# Side-chain swaps in a minibinder against a secreted Streptomyces protein

## The starting design

The starting design is a 63-residue minibinder with three strands and two helices, modelled against a secreted Streptomyces protein, or possibly one domain of it.

Target sequence: MTSELPPLPDTPPPAPTEPPAVSAHVPPAPAARRLSPLAAGLIGLATGAAIVGGTWAITANSGPDAPATFTLKGSFALTDSVVPDGNGGCGGTRGYDDILEGAGVTVYGASGDVIATGGLGNSTYDGDTYDCTFKVAVPDVPKGERFYKVEVSHRGTVQLSGKEAENGDFGASLG

Starting binder sequence: DAYIRIYYDDENGNQRLVFEIRGGRRFRRLFRRNRRFLRRFIRFIIRYLRRRGYSRILVQWVV

This is the structural model for those sequences.
Amino acid sequence: MTSELPPLPDTPPPAPTEPPAVSAHVPPAPAARRLSPLAAGLIGLATGAAIVGGTWAITANSGPDAPATFTLKGSFALTDSVVPDGNGGCGGTRGYDDILEGAGVTVYGASGDVIATGGLGNSTYDGDTYDCTFKVAVPDVPKGERFYKVEVSHRGTVQLSGKEAENGDFGASLG
Amino acid sequence: DAYIRIYYDDENGNQRLVFEIRGGRRFRRLFRRNRRFLRRFIRFIIRYLRRRGYSRILVQWVV
């Protein structure tokens, strides 16, 4: 039960009803600097301890509704430099030209190998928020990884547990 | 269970985690029930960080 949102802005956001647990230590204005020394999230950088990739498949097929692969579903939104296409869709501009329908979506297994690929699906432009939201559905992702990493275009990976990936819990926004 | 993670690219192109907000079932239900609020919250985070000099901000959510 702790606390408030960690990197609260100088003005409070519209608050949730219940404060989430927070740690309010945001380094000010340092993006360019560096050496955020032991930032607590060693993610994305350490490809290391990849585990096994593959022999589990025999047991993963044990249930009648548990195929050996799944479709990784979710959504991806661009929140800056969005251009509507005039038909309800949209895409990126000004350094985000790579974010458009069909942009590559790469799924990596725990070993760091590419295990599935797909593309951003249908885009929807929201004229109120000016966001461009894409559907994500990467087919034929092998089950059984301890975690998955997902990357849209070249914009960095985000990590999902196996359960999150199978549950369609991928969500990311770029801006 | 439910969380939001925020990343940016540093000057060397390395992805860095800025922070993570975690919550339990009430937090998850809040954002599942009100996707508009989730989108506004994410946009607020992105705008806040852009005003502080960050760019190319990637926000992951699992709700």

Every structure and binding outcome described here is computed rather than measured.

The binder's third strand pairs with the target's last strand, with Ile57, Val59 and Trp61 making backbone hydrogen bonds to the target's Gly175, Ser173 and Gly171, respectively. The binder's Leu58, Gln60 and Val62 rest on the neighbouring surface. Its second helix presents Arg39, Arg43 and Arg50 to the target's Asp126, Asp131 and Asp80, and also meets the target's proline-rich N-terminal stretch.

Each variant is made from, and compared with, the best design so far, called the reference. Swaps always refer to binder residues.

## D1E + R22D + F37W

Under D1E + R22D + F37W, predicted affinity moves sharply downward. The binder's Asp1 has no steady contact, while its Arg22 grazes the target's Pro20 and Ala21 and its Phe37 grazes Pro16. The variant has no reliable pose, and these faint contacts do not explain why.

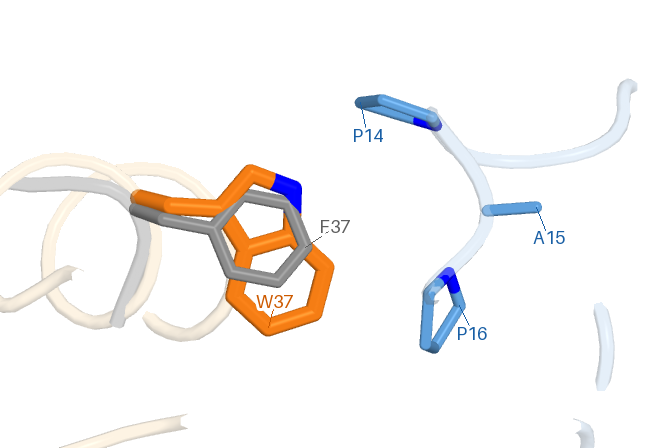
F37W overlaid on the reference pose near target Pro14, Ala15 and Pro16, with the old side chain gray, the new one orange and target residues blue. The close-ups each come from a single predicted structure, whose polar contacts are dashed; only those that persist from model to model count as bonds in the text.

## N14H + R32M + V62F

Where N14H + R32M + V62F is made, predicted affinity falls steeply, and no dependable pose remains. Of the residues replaced, only Val62 holds the target, lying against its Glu164 and Asp169. A phenyl ring may be too bulky there, though the swap is not tested alone.

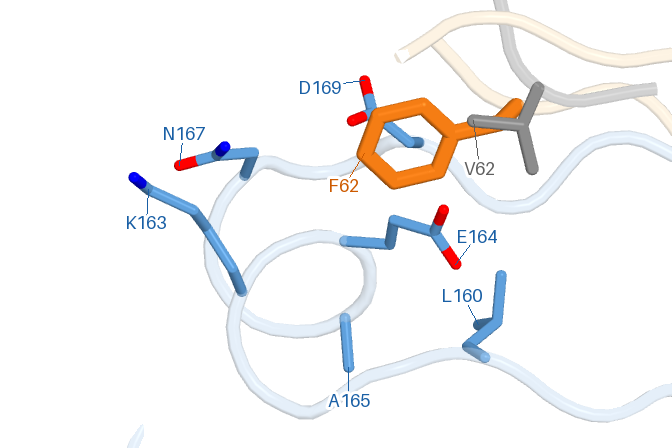
V62F overlaid on the reference pose near target Leu160, Glu164 and Asp169.

## R32K + I46Y

When introduced into this binder, R32K + I46Y has little effect on predicted binding. Position 32 stays clear of the target. The binder's Tyr46 keeps isoleucine's contacts with target Thr79 and Gly175 and, in a shifted pose, adds hydrogen bonds along Ser173 to Gly175. These bring no evident gain, so the reference stands.

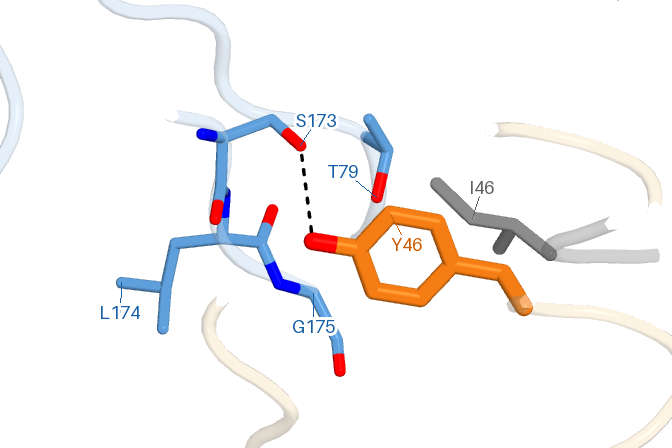
I46Y with target Thr79, Ser173, Leu174 and Gly175.

## I42N + R43T

The effect of I42N + R43T on predicted binding is detrimental. Position 42 only brushes the target's Ser173 before and after. The binder's Arg43 lies against target Thr129 and forms a salt bridge with Asp131, which short, neutral threonine cannot replace. That loss may contribute, as may putting a polar residue at position 42.

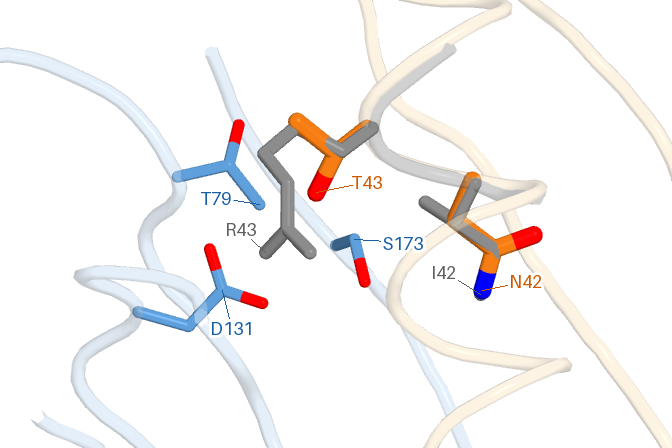
R43T and I42N near target Thr79, Asp131 and Ser173, with the old binder overlaid on the new pose.

## D10M + F44W + Y48I

Under D10M + F44W + Y48I, modelled affinity drops heavily, with no trustworthy pose. The binder's Asp10 has no regular partner, but its Phe44 and Tyr48 rest on the target's Pro13 and Pro9. Aromatic rings stack well on proline, so reshaping these contacts could be costly, although the binder's own fold may also suffer.

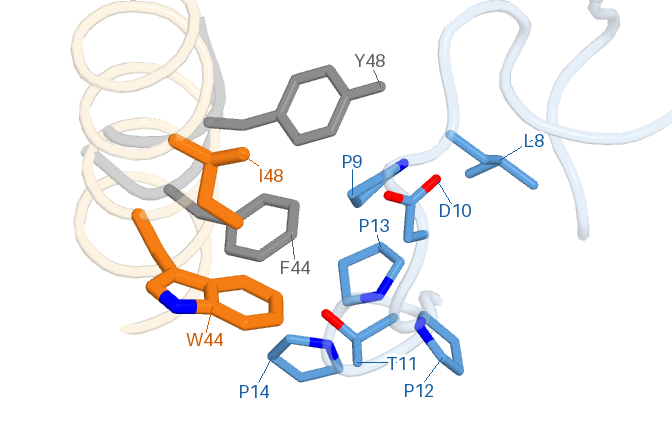
Y48I and F44W overlaid on the reference pose beside target Leu8 to Pro14.

## D1Y + Y8I + W61M

Where D1Y + Y8I + W61M is made, predicted affinity declines. Positions 1 and 8 make no lasting contact in either design. The binder's Met61 keeps the backbone hydrogen bond to target Gly171 but loses tryptophan's coverage of Gly171, Ala172 and Ser173. These small residues plausibly leave a flat surface better suited to a broad ring.

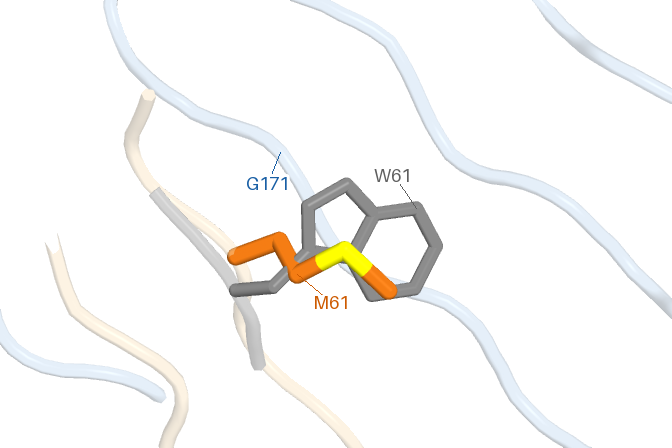
W61M beside target Gly171, with the old binder overlaid on the new pose.

## R52I + W61Q

When introduced, R52I + W61Q severely impairs predicted binding and leaves the pose unresolved. The binder's Arg52 has no steady partner here, so suspicion falls mainly on its Trp61. Narrow, polar glutamine would cover the target's Gly171 to Ser173 poorly.

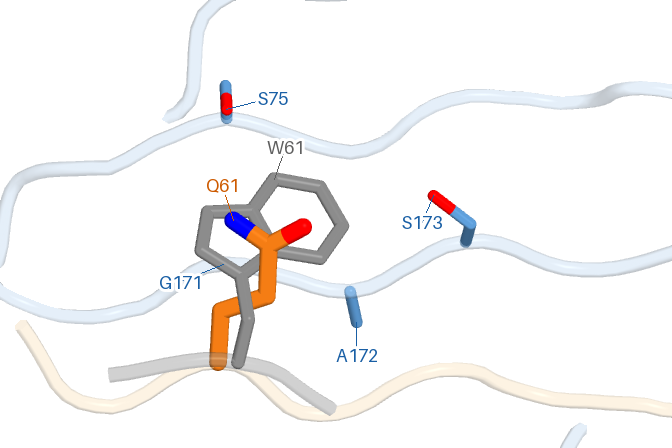
W61Q overlaid on the reference pose near target Ser75, Gly171, Ala172 and Ser173.

## R5Y + F19T + R22Y

The effect of R5Y + F19T + R22Y on computed binding is strongly detrimental, and no credible pose emerges. The binder's Arg5 skims target Gln159, its Arg22 skims Pro20 and Ala21, and its Phe19 has no steady contact. The interface offers little explanation, but all lie in the binder's sheet, which may be disturbed.

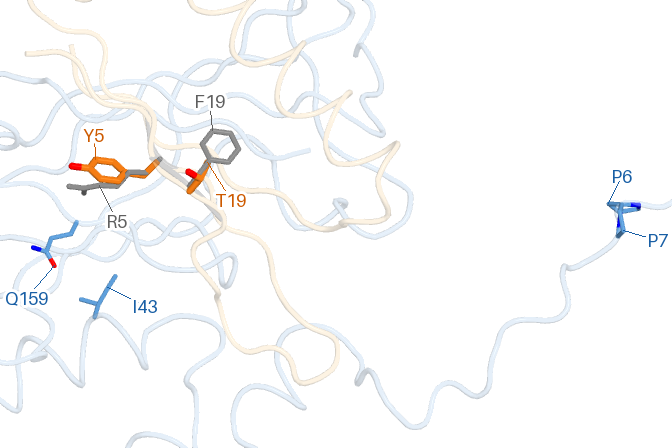
F19T and R5Y with target Pro6, Pro7, Ile43 and Gln159.

## R39Q + R56N

Under R39Q + R56N, predicted affinity moves upward. The binder's Arg56 sits close to the target's Arg155, pairing like charges, whereas neutral Asn56 hydrogen-bonds to it. Gln39 gives up the salt bridge to target Asp126, but the pose shifts and the binder's Arg36 takes it over. Relief of repulsion is a plausible cause, though neither swap is isolated. This variant becomes the reference.

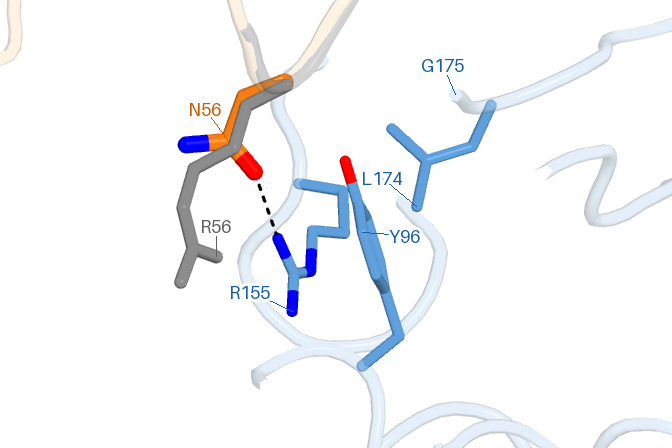
R56N near target Tyr96, Arg155, Leu174 and Gly175, with the old binder overlaid on the new pose.

## D9I + R50N

Where D9I + R50N is made, predicted affinity climbs. The binder's Ile9 lightly meets target Arg155 and Gly156, where aspartate had no steady contact. Its Asn50 loses the salt bridge to target Asp80 and only brushes Gly175. The contacts do not explain the gain, but they suggest this bridge is dispensable. Both swaps are carried forward.

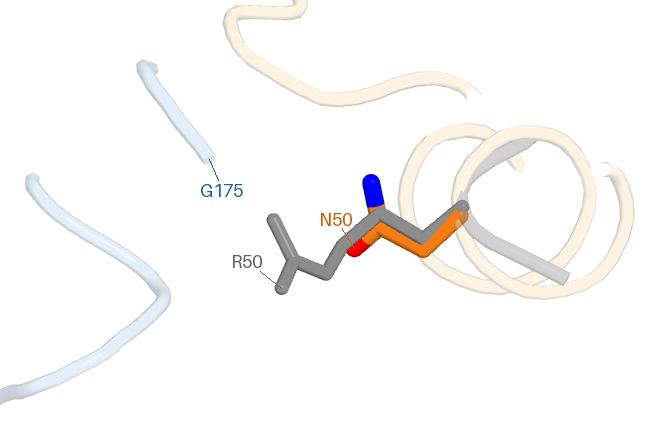
R50N beside target Gly175, with the old binder overlaid on the new pose.

## R16N + R52V + V63Y

When introduced, R16N + R52V + V63Y impairs predicted binding. The binder's Arg16 loses its light contact with target Pro7 to Pro9, and its Arg52, which in this reference lies against Pro6, loses that too. Position 63 grazes target Asp169 either way. A looser hold on the N-terminal stretch may contribute, as may valine's poor fit to a helix.

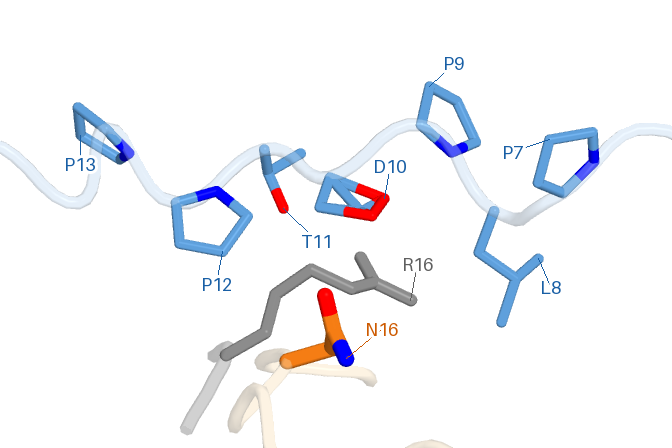
R16N beside target Pro7 to Pro13.

## Y8F + R52E + L58P

The effect of Y8F + R52E + L58P on predicted binding is severely detrimental, with no reliable placement. The binder's Tyr8 and Arg52 contact target Leu8 and Pro6, while its Leu58 sits on Gly156 and Val158. Proline lacks a backbone amide hydrogen and tends to break strands, making it a likely culprit within the pairing strand.

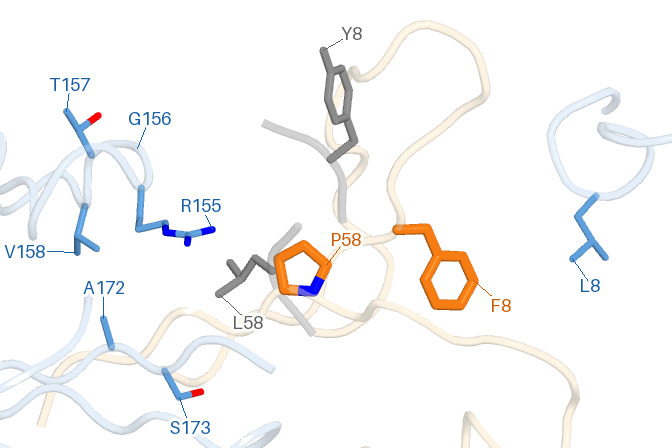
L58P and Y8F with target Leu8, Arg155 to Val158, Ala172 and Ser173.

## G13D + I57L

Under G13D + I57L, expected affinity plunges and the pose becomes uncertain. The binder's Gly13 has no steady target contact. Its Ile57 bonds to target Gly175 through the backbone, which leucine could also do, so the contacts give no clear cause.

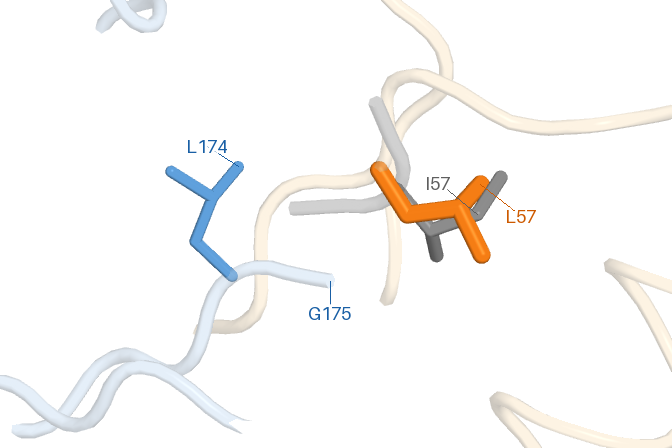
I57L overlaid on the reference pose near target Leu174 and Gly175.

## G13D + R16Q

Where G13D + R16Q is made, predicted affinity again collapses, without a dependable pose. The binder's Arg16 only skims target Pro7 to Pro9, so there is little contact to lose. Attention turns to G13D, shared with the previous variant.

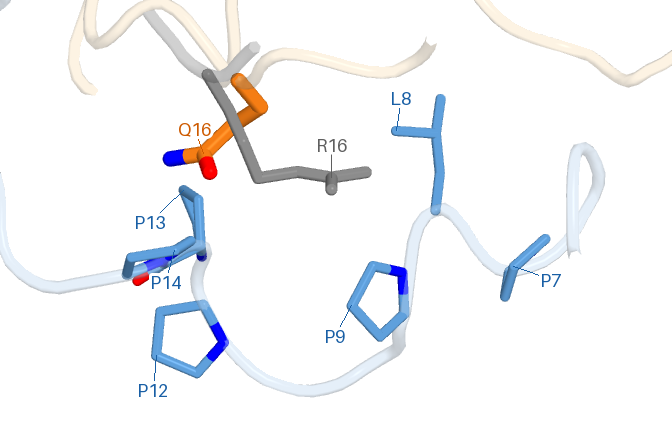
R16Q overlaid on the reference pose near target Pro7 to Pro9 and Pro12 to Pro14.

## G13D + R52Q

When introduced, G13D + R52Q greatly impairs predicted binding, leaving no convincing pose. Replacing the binder's Arg52 may cost its contact with target Pro6, but G13D is again the common factor. Gly13 lies near the turn between the binder's first two strands, where a backbone shape peculiar to glycine may be needed.

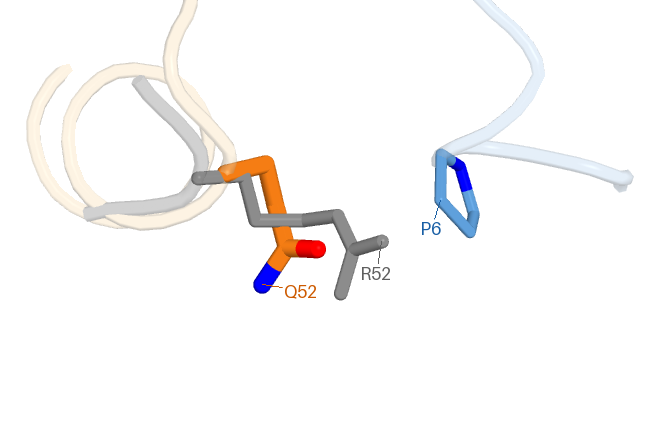
R52Q overlaid on the reference pose beside target Pro6.

## R16Q + I46K + I57L

The effect of R16Q + I46K + I57L on predicted binding is favorable. The binder's Lys46 hydrogen-bonds to target Thr79, replacing a nonpolar contact, and its Leu57 keeps the backbone bond to Gly175. Gln16 has no steady partner, and the shifted pose costs the binder's Asn56 its bond to target Arg155.

Lysine may suit this polar edge, but no swap can be credited alone. That R16Q and I57L are tolerated here strengthens the case against G13D. This variant becomes the reference.

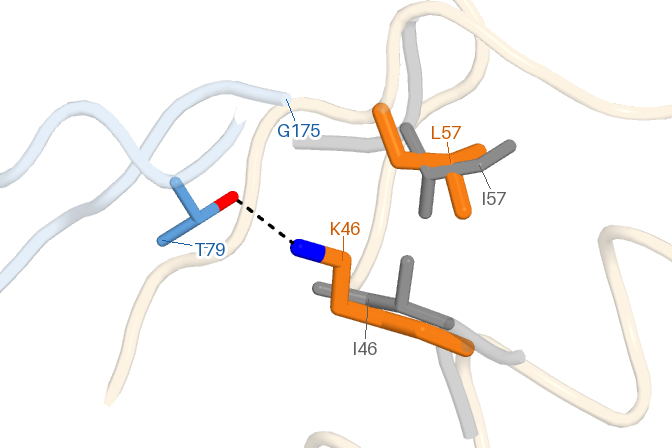
I46K and I57L with target Thr79 and Gly175, with the old binder overlaid on the new pose.

## L17N + F37I

Under L17N + F37I, modelled affinity moves far downward, and no firm pose is found. The binder's Leu17 rests against target Ser23, while its Phe37 has no steady target contact. Asparagine could weaken the former contact, or losing either hydrophobic side chain could unsettle the binder's fold.

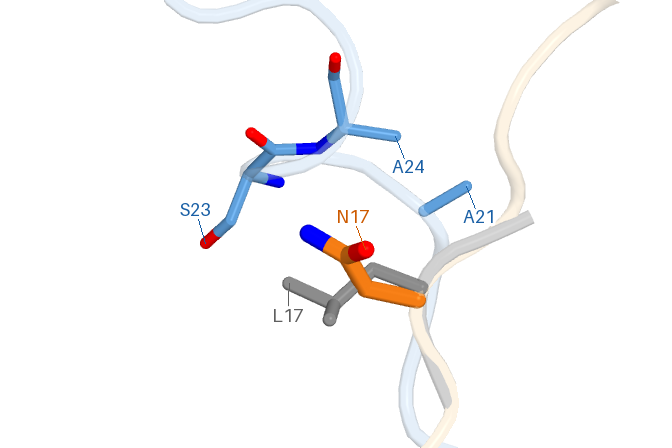
L17N overlaid on the reference pose near target Ala21, Ser23 and Ala24.

## Q16R + F44N

Where Q16R + F44N is made, predicted affinity is roughly preserved. Neither position holds the target before or after, so the starting contact between the binder's Phe44 and target Pro13 appears unnecessary in this design. The reference is unchanged.

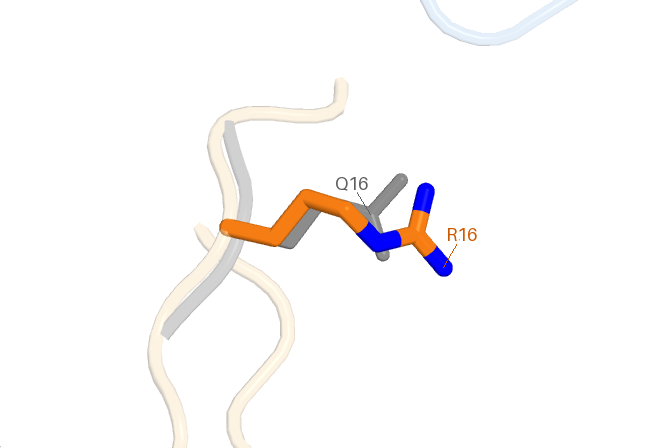
Q16R with the old binder overlaid on the new pose and no target residue close enough to draw.

## L58Q + W61H

When introduced, L58Q + W61H strongly impairs predicted binding, with no reliable pose. The binder's Leu58 covers target Gly156 and Val158, and its Trp61 covers Gly171 to Ser173. Polar glutamine and a smaller ring probably serve these patches poorly, consistent with the earlier swaps at both positions.

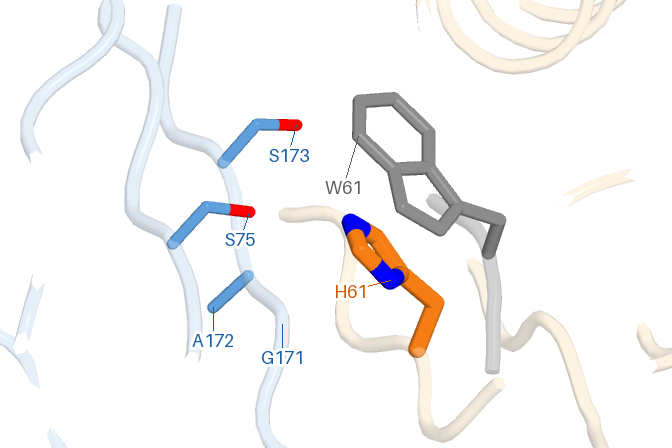
W61H with target Ser75, Gly171, Ala172 and Ser173.

## The final design

The best design carries D9I + R16Q + R39Q + I46K + R50N + R56N + I57L. It is predicted to bind far better than the start, with a confidently modelled interface.

Final binder sequence: DAYIRIYYIDENGNQQLVFEIRGGRRFRRLFRRNRRFLQRFIRFIKRYLNRRGYSNLLVQWVV

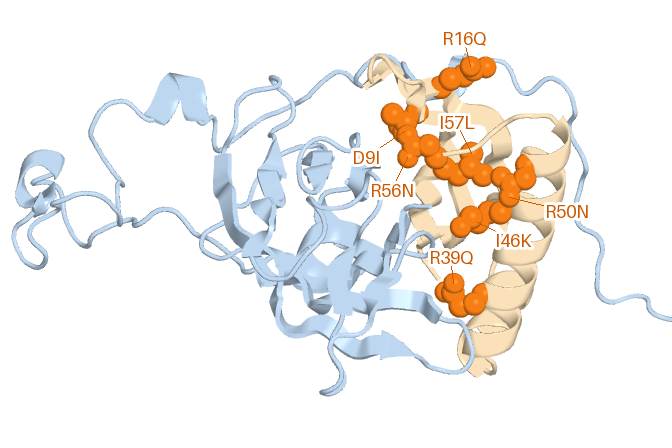
The final complex, with the target pale blue, the binder pale orange and side chains that differ from the start as orange spheres.

## What this target wants from a binder

The predictions favor a binder strand whose positions 57, 59 and 61 pair through the backbone with target Gly175, Ser173 and Gly171. Its side chains do best with a broad aromatic at 61 and a hydrophobic leucine at 58, over target Gly156 and Val158. The binder's Gln60 bonds to the backbone of target Gln159, and its compact Val62 meets Glu164 and Asp169.

Around this strand, the favored design uses polar contacts: binder Tyr3 to target Glu164, Gln15 to Thr157, Lys46 to Thr79, and neutral Asn56 to Tyr96. Its Leu17 adds a contact with target Ser23. The starting salt bridges from positions 39 and 50 appear unnecessary.

The predictions argue against proline in the pairing strand, smaller or polar replacements at 58 and 61, a positive charge at 56 beside target Arg155, and aspartate in place of the binder's Gly13. Because the swaps come in groups, each of these preferences remains an inference.